Researcher: What surface does this minibinder cover on its target, a bacterial acetyltransferase?

The target sequence is: MKITETQANTQDAINLMEELSKSLEFITGDSGKNSFNSNDVSVPRSLFVVAYNEEGEAIGCGAIRPINEEVAEVKRMFAKTKAIGVGSEILHYLENGAKKLGYSALWLETRLINERAVRFYEKNGYHRISNYGKYVNKPEAVCFEKNIIMDLKGNY

The starting binder is: MFSEKFKEEAKEFWEDLFGQDVTPEQLERLLERFAKAEPSGNYTISSFERFVIKKLEKRGIYVF

A model of the two together, with the target as the first chain:
Amino acid sequence: MKITETQANTQDAINLMEELSKSLEFITGDSGKNSFNSNDVSVPRSLFVVAYNEEGEAIGCGAIRPINEEVAEVKRMFAKTKAIGVGSEILHYLENGAKKLGYSALWLETRLINERAVRFYEKNGYHRISNYGKYVNKPEAVCFEKNIIMDLKGNY
Amino acid sequence: MFSEKFKEEAKEFWEDLFGQDVTPEQLERLLERFAKAEPSGNYTISSFERFVIKKLEKRGIYVF
């Protein structure tokens, strides 16, 4: 599996989001020509990544975007496989990218009913925090934090 | 029957999860299918979220 930094508006990102849109189209019964809105993950100090299998197929993605100078938010985490390793490797890549971009913490929100996601983030070293931003007063949301630090060498 | 508050919460869940705007027509069809899957009429935002997540999983898509 290979993870590649890309722009959210690249063809591979569009193809992944199109596959997601087709799944939603099946649920809604609409033709689903809606474009992926990449604006919130295409800003300065953001990162969008795509994971590929050995056949070169895109099998997952994830992103970070700034909340402020110190904190980035994890967004757009999904995978086309039950394999937990795909999600964890994407998340680890994003954590290292956030360190290089100068953040000291990552925040995220998921839904309490998504027990698989909750366990996933707990397993990856995230701890529950008070709901933040638009998630204040949303009891169905659960918010998490992981503190990160930059590599002392500052390079590869 | 879904309140305006419920519809807004469902729309926000969708848009947060997928990074895609949902049209009122798409939302209406989604809620109709959810209501069919919950014939008791006991609609909570958590049960709607579970309905969406499980439908995606049946198509091999896992969201975090």

Modeller: It covers a target helix bearing L20, L24 and I27, the loop after it, the stretch around F78, and a largely polar patch including R111, N114 and K138. All structures and outcomes here are computed predictions, not measurements. Each design is compared with its parent, the best binder so far.

Researcher: Is a gain, a loss or no change predicted from Q20F?

Modeller: No change. Binder Q20, in the loop after helix 1, hydrogen-bonds to target S21. Phenylalanine trades that bond for packing against target M17, S21, N34, S35 and F36, apparently an even exchange, so glutamine stays.

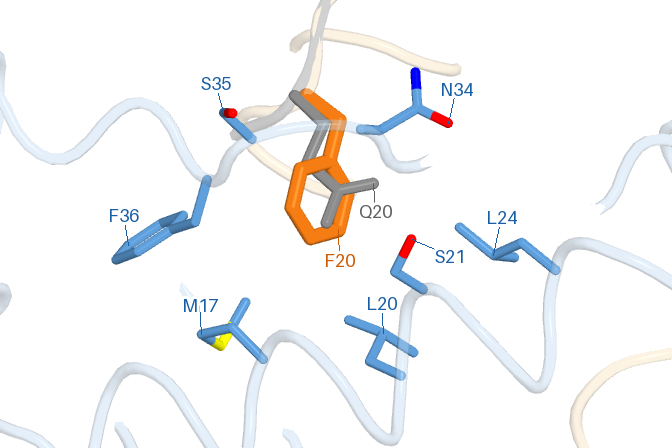
Q20F, with the old side chain gray, the new one orange, and target residues including M17, S21 and F36 blue. Dashes in these pictures mark polar contacts in a single prediction; only those that persist from model to model count as bonds in the text.

Researcher: Is predicted binding impaired by I53T?

Modeller: Yes, impaired. I53, on binder helix 3, rests against target N114, which the smaller, more polar threonine hardly reaches. Binder R29 also loses contact with target T28, while the backbone of binder F64 gains a hydrogen bond to target Y121. The reduced packing probably explains the loss, and isoleucine is kept.

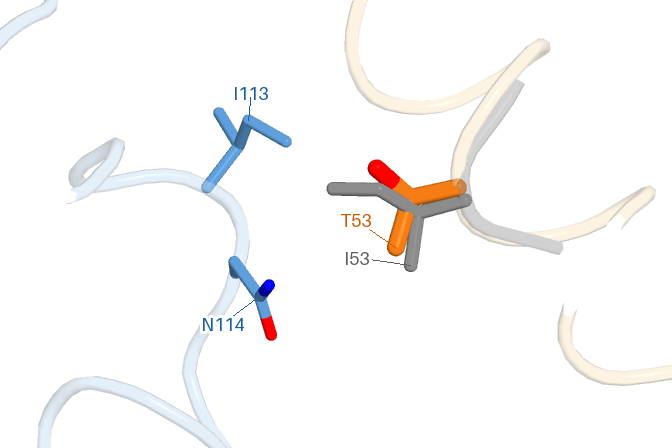
I53T beside target I113 and N114.

Researcher: Explain what F18V does to modelled binding.

Modeller: It leaves it about unchanged. F18, on binder helix 1, lies against target L20 and L24. Valine reaches only L24, and binder I61 also loses touch with target L20. The remaining hydrophobic contact may suffice, but the parent stands.

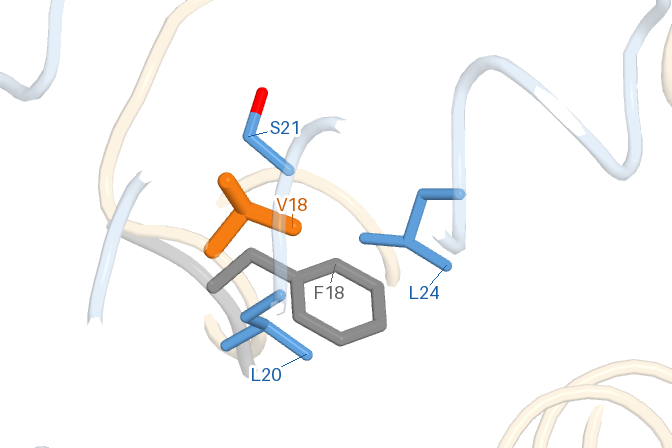
F18V beside target L20, S21 and L24.

Researcher: Is I45V predicted to improve on the parent?

Modeller: No, it is roughly equal, and is not kept. Either side chain on binder helix 3 meets target E140, so isoleucine's extra carbon seems dispensable. A new salt bridge from binder E9 to target K138 brings no evident benefit.

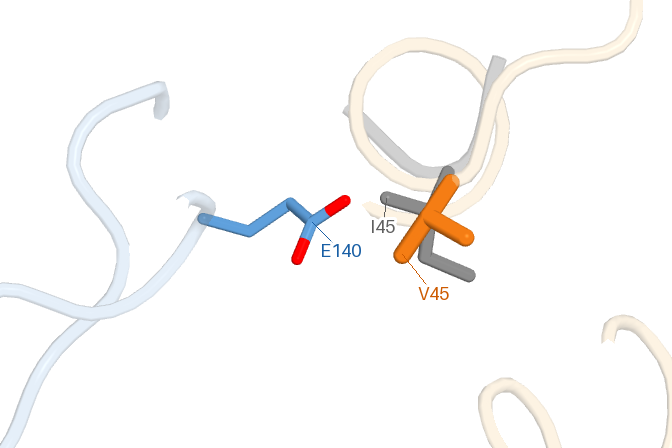
I45V beside target E140.

Researcher: Do the predictions show gain, loss or no change from I61W?

Modeller: Gain, and this design becomes the parent. On the binder's strand, I61 touches only target L20, whereas tryptophan spreads across target L16, L20, I59, F78, A79 and K80. Its broad ring plausibly fills a largely hydrophobic space between the target's helix and strand. Binder G60 also gains a backbone hydrogen bond with target T81, and binder F18 and K55 now meet target F78 and F26, respectively, although binder R29 and Y62 lose some packing.

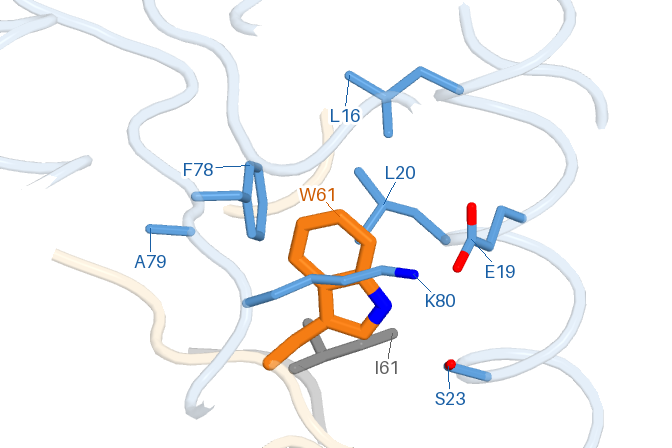
I61W among target L16, L20, F78, A79 and K80.

Researcher: On this parent, does Q20F impair predicted binding?

Modeller: No, it's preserved. The binder loop again gives up its hydrogen bond to target S21, while the ring adds hydrophobic contact with target M17, L20 and L24. The effects may cancel, and the substitution is not carried forward.

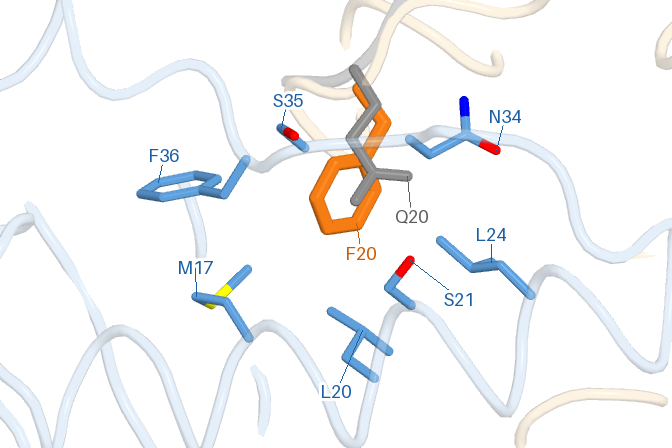
Q20F near target M17, L20, S21, L24 and F36.

Researcher: What is R50K expected to do to binding?

Modeller: Leave it essentially unchanged. R50, on binder helix 3, leans on target I113, while lysine keeps the charge but only grazes that residue. The contact seems to matter little, and arginine stays.

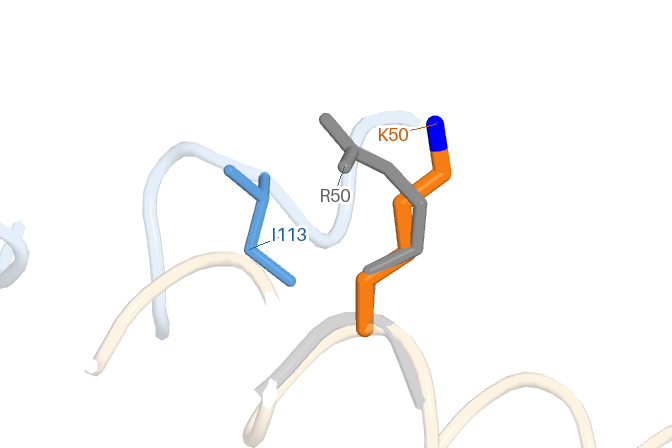
R50K beside target I113.

Researcher: Is the Q26R design a predicted improvement on the parent?

Modeller: No, they are about level. Q26, on binder helix 2, hydrogen-bonds to target D30 and N34. Arginine loses those bonds and merely brushes target G32, forming no salt bridge with D30. Such bonds may be worth little where water competes for them. The parent is retained.

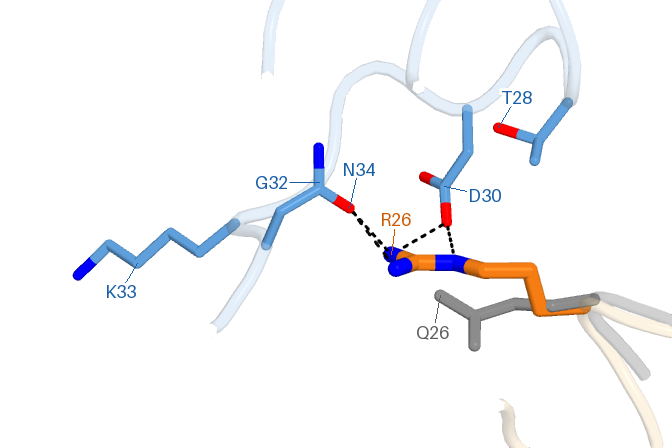
Q26R near target D30, G32 and N34.

Researcher: Gain, loss or no change in the prediction for W61F?

Modeller: No change, so tryptophan stays. Phenylalanine on the binder's strand keeps target L20 and K80 and adds E19, but gives up L16, I59, F78 and A79. This suggests that the advantage over isoleucine comes from having an aromatic ring here, without needing tryptophan's full reach.

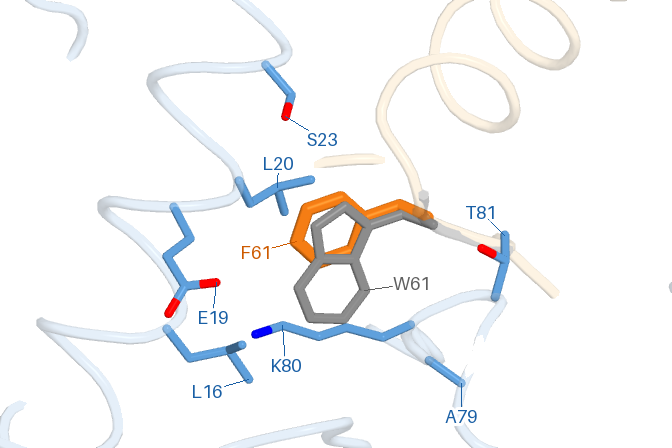
W61F among target L16, E19, L20 and K80.

Researcher: Is binding expected to suffer from R33E?

Modeller: No, it's preserved. R33, on binder helix 2, donates a hydrogen bond to the backbone of target I27. Glutamate cannot do so and scarcely contacts it. Neither the bond nor the positive charge appears essential, and the parent stands.

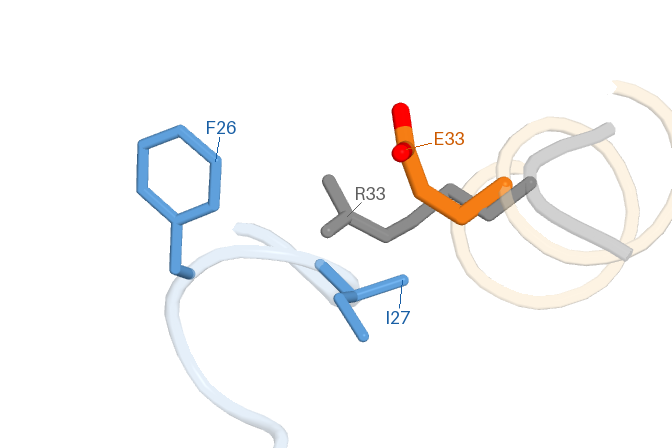
R33E beside target F26 and I27.

Researcher: Explain how Y62F affects computed binding.

Modeller: It stays much the same, so tyrosine remains. Removing the hydroxyl from this binder strand residue costs a hydrogen bond to target R116. The ring still lies against target T81 and R116, and the backbone still pairs with target A79, which probably matters more.

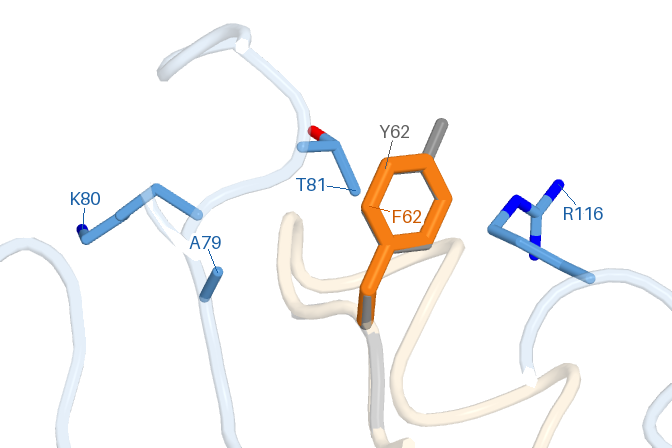
Y62F near target A79, T81 and R116.

Researcher: Is Q20Y predicted to do better than the parent?

Modeller: No, about as well. Tyrosine in the binder loop replaces the hydrogen bond to target S21 with bonds to the backbone of target M17 and E18, and packs more widely. Even this pairing of a ring with a polar tip offers no net advantage, so it is set aside.

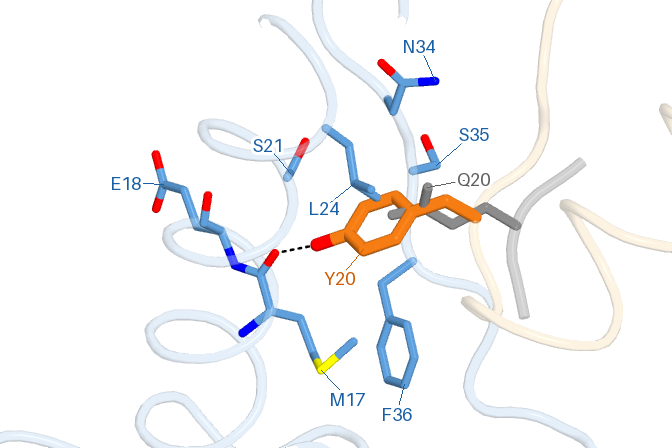
Q20Y near target M17, E18, S21 and F36.

Researcher: Is the prediction for Q20M a gain, a loss or no change?

Modeller: No change. Flexible, nonpolar methionine settles against target M17, S21, L24, N34 and F36 without glutamine's hydrogen bond. This binder loop position seems to accept quite different side chains, and it remains glutamine.

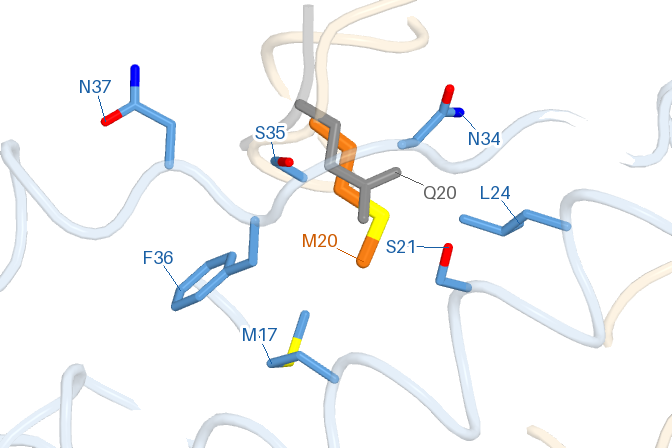
Q20M near target M17, S21, L24 and F36.

Researcher: Does L30M impair modelled binding?

Modeller: No, it holds steady. L30, on binder helix 2, touches target I27, and the longer methionine extends to target T28 as well. Both presumably give adequate hydrophobic cover, and leucine is kept.

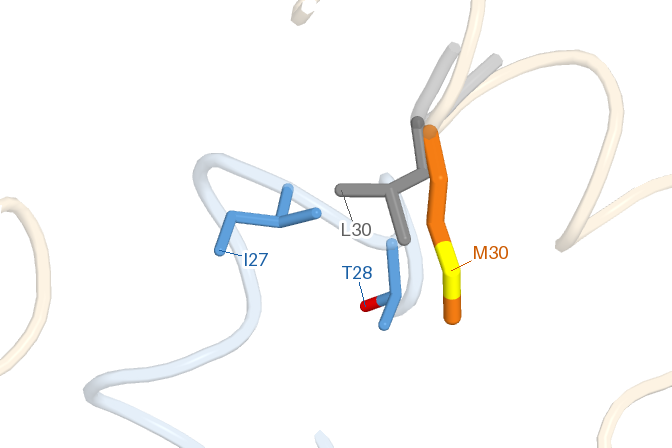
L30M beside target I27 and T28.

Researcher: What does R29K do to predicted binding?

Modeller: It leaves it about the same. In the parent, R29 on binder helix 2 forms a salt bridge with target D30. The shorter lysine loses it and only skims target F26 and T28, so the bridge appears to add little. Arginine stays.

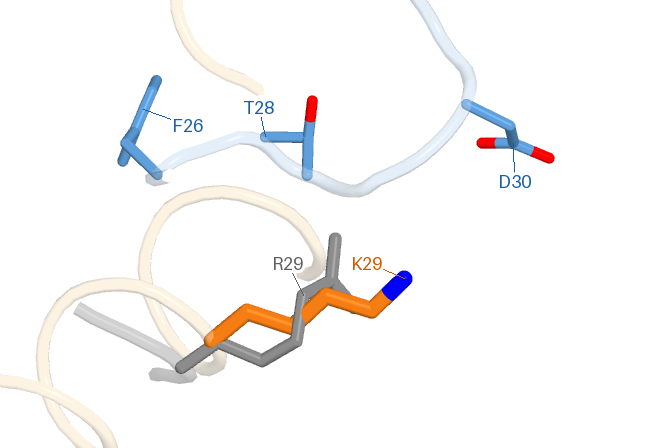
R29K near target F26, T28 and D30.

Researcher: Do the predictions put R50F ahead of the parent?

Modeller: No, roughly level, and it is not adopted. Phenylalanine on binder helix 3 sits against target I113, as arginine does. A nonpolar ring should suit that neighbour, but as with lysine, the position seems insensitive.

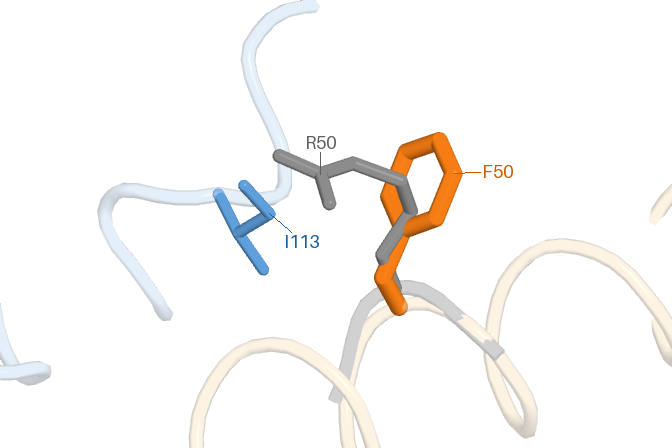
R50F beside target I113.

Researcher: Predicted gain, loss or no change from F13W?

Modeller: Gain, and it is carried forward. On binder helix 1, both rings lie against target R111. Tryptophan's larger, more electron-rich ring may suit the positive arginine better, though the contacts alone do not establish that. Elsewhere, binder Q20 meets target N34, and binder W61 gains a hydrogen bond to target S23 while leaving target I59.

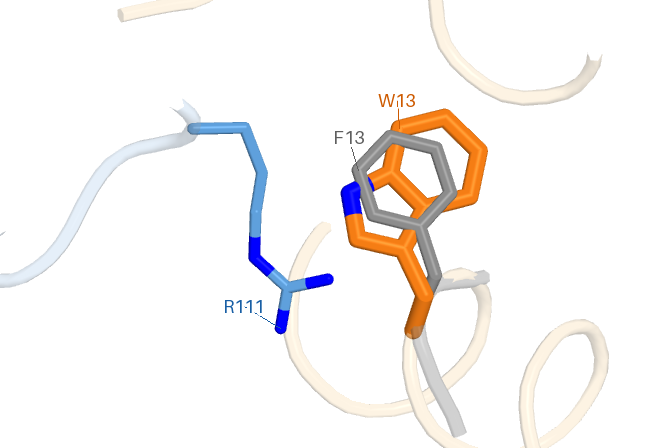
F13W beside target R111.

Researcher: Which design is best overall?

Modeller: The one combining I61W and F13W, whose interface is confidently modelled and predicted to be far better than the starting one.

Its sequence is: MFSEKFKEEAKEWWEDLFGQDVTPEQLERLLERFAKAEPSGNYTISSFERFVIKKLEKRGWYVF

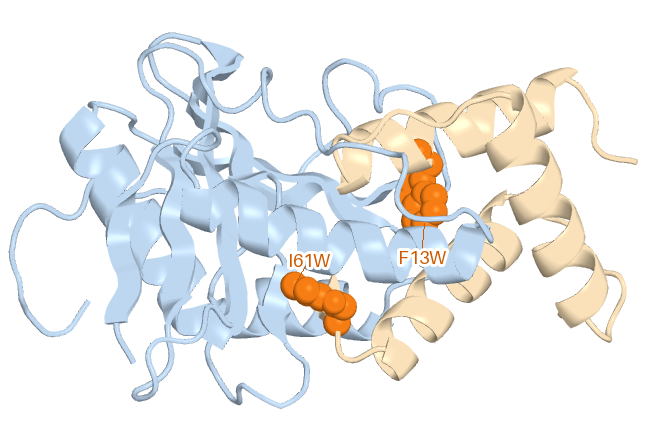
The final complex, with the target pale blue, the binder pale orange, and the I61W and F13W side chains as orange spheres.

Researcher: What does this target want from a binder?

Modeller: The predictions favor an aromatic ring at binder position 61, against target L20 and K80, and tryptophan at position 13, against target R111. They also favor isoleucine at binder position 53, beside target N114, where the smaller, polar threonine is best avoided.

The modelled interface also includes binder F64 against target M77, F120 and Y121, and salt bridges from binder D16 to target K75 and K134 and from binder E12 to target K138. No substitution tests those, so their importance is inferred from structure alone.

Binder positions 18, 20, 26, 29, 30, 33, 45, 50 and 62 tolerate the substitutions tried without benefiting. Avoid judging a design by added contacts alone: a larger ring is favored at positions 13 and 61, but brings no predicted gain at position 20.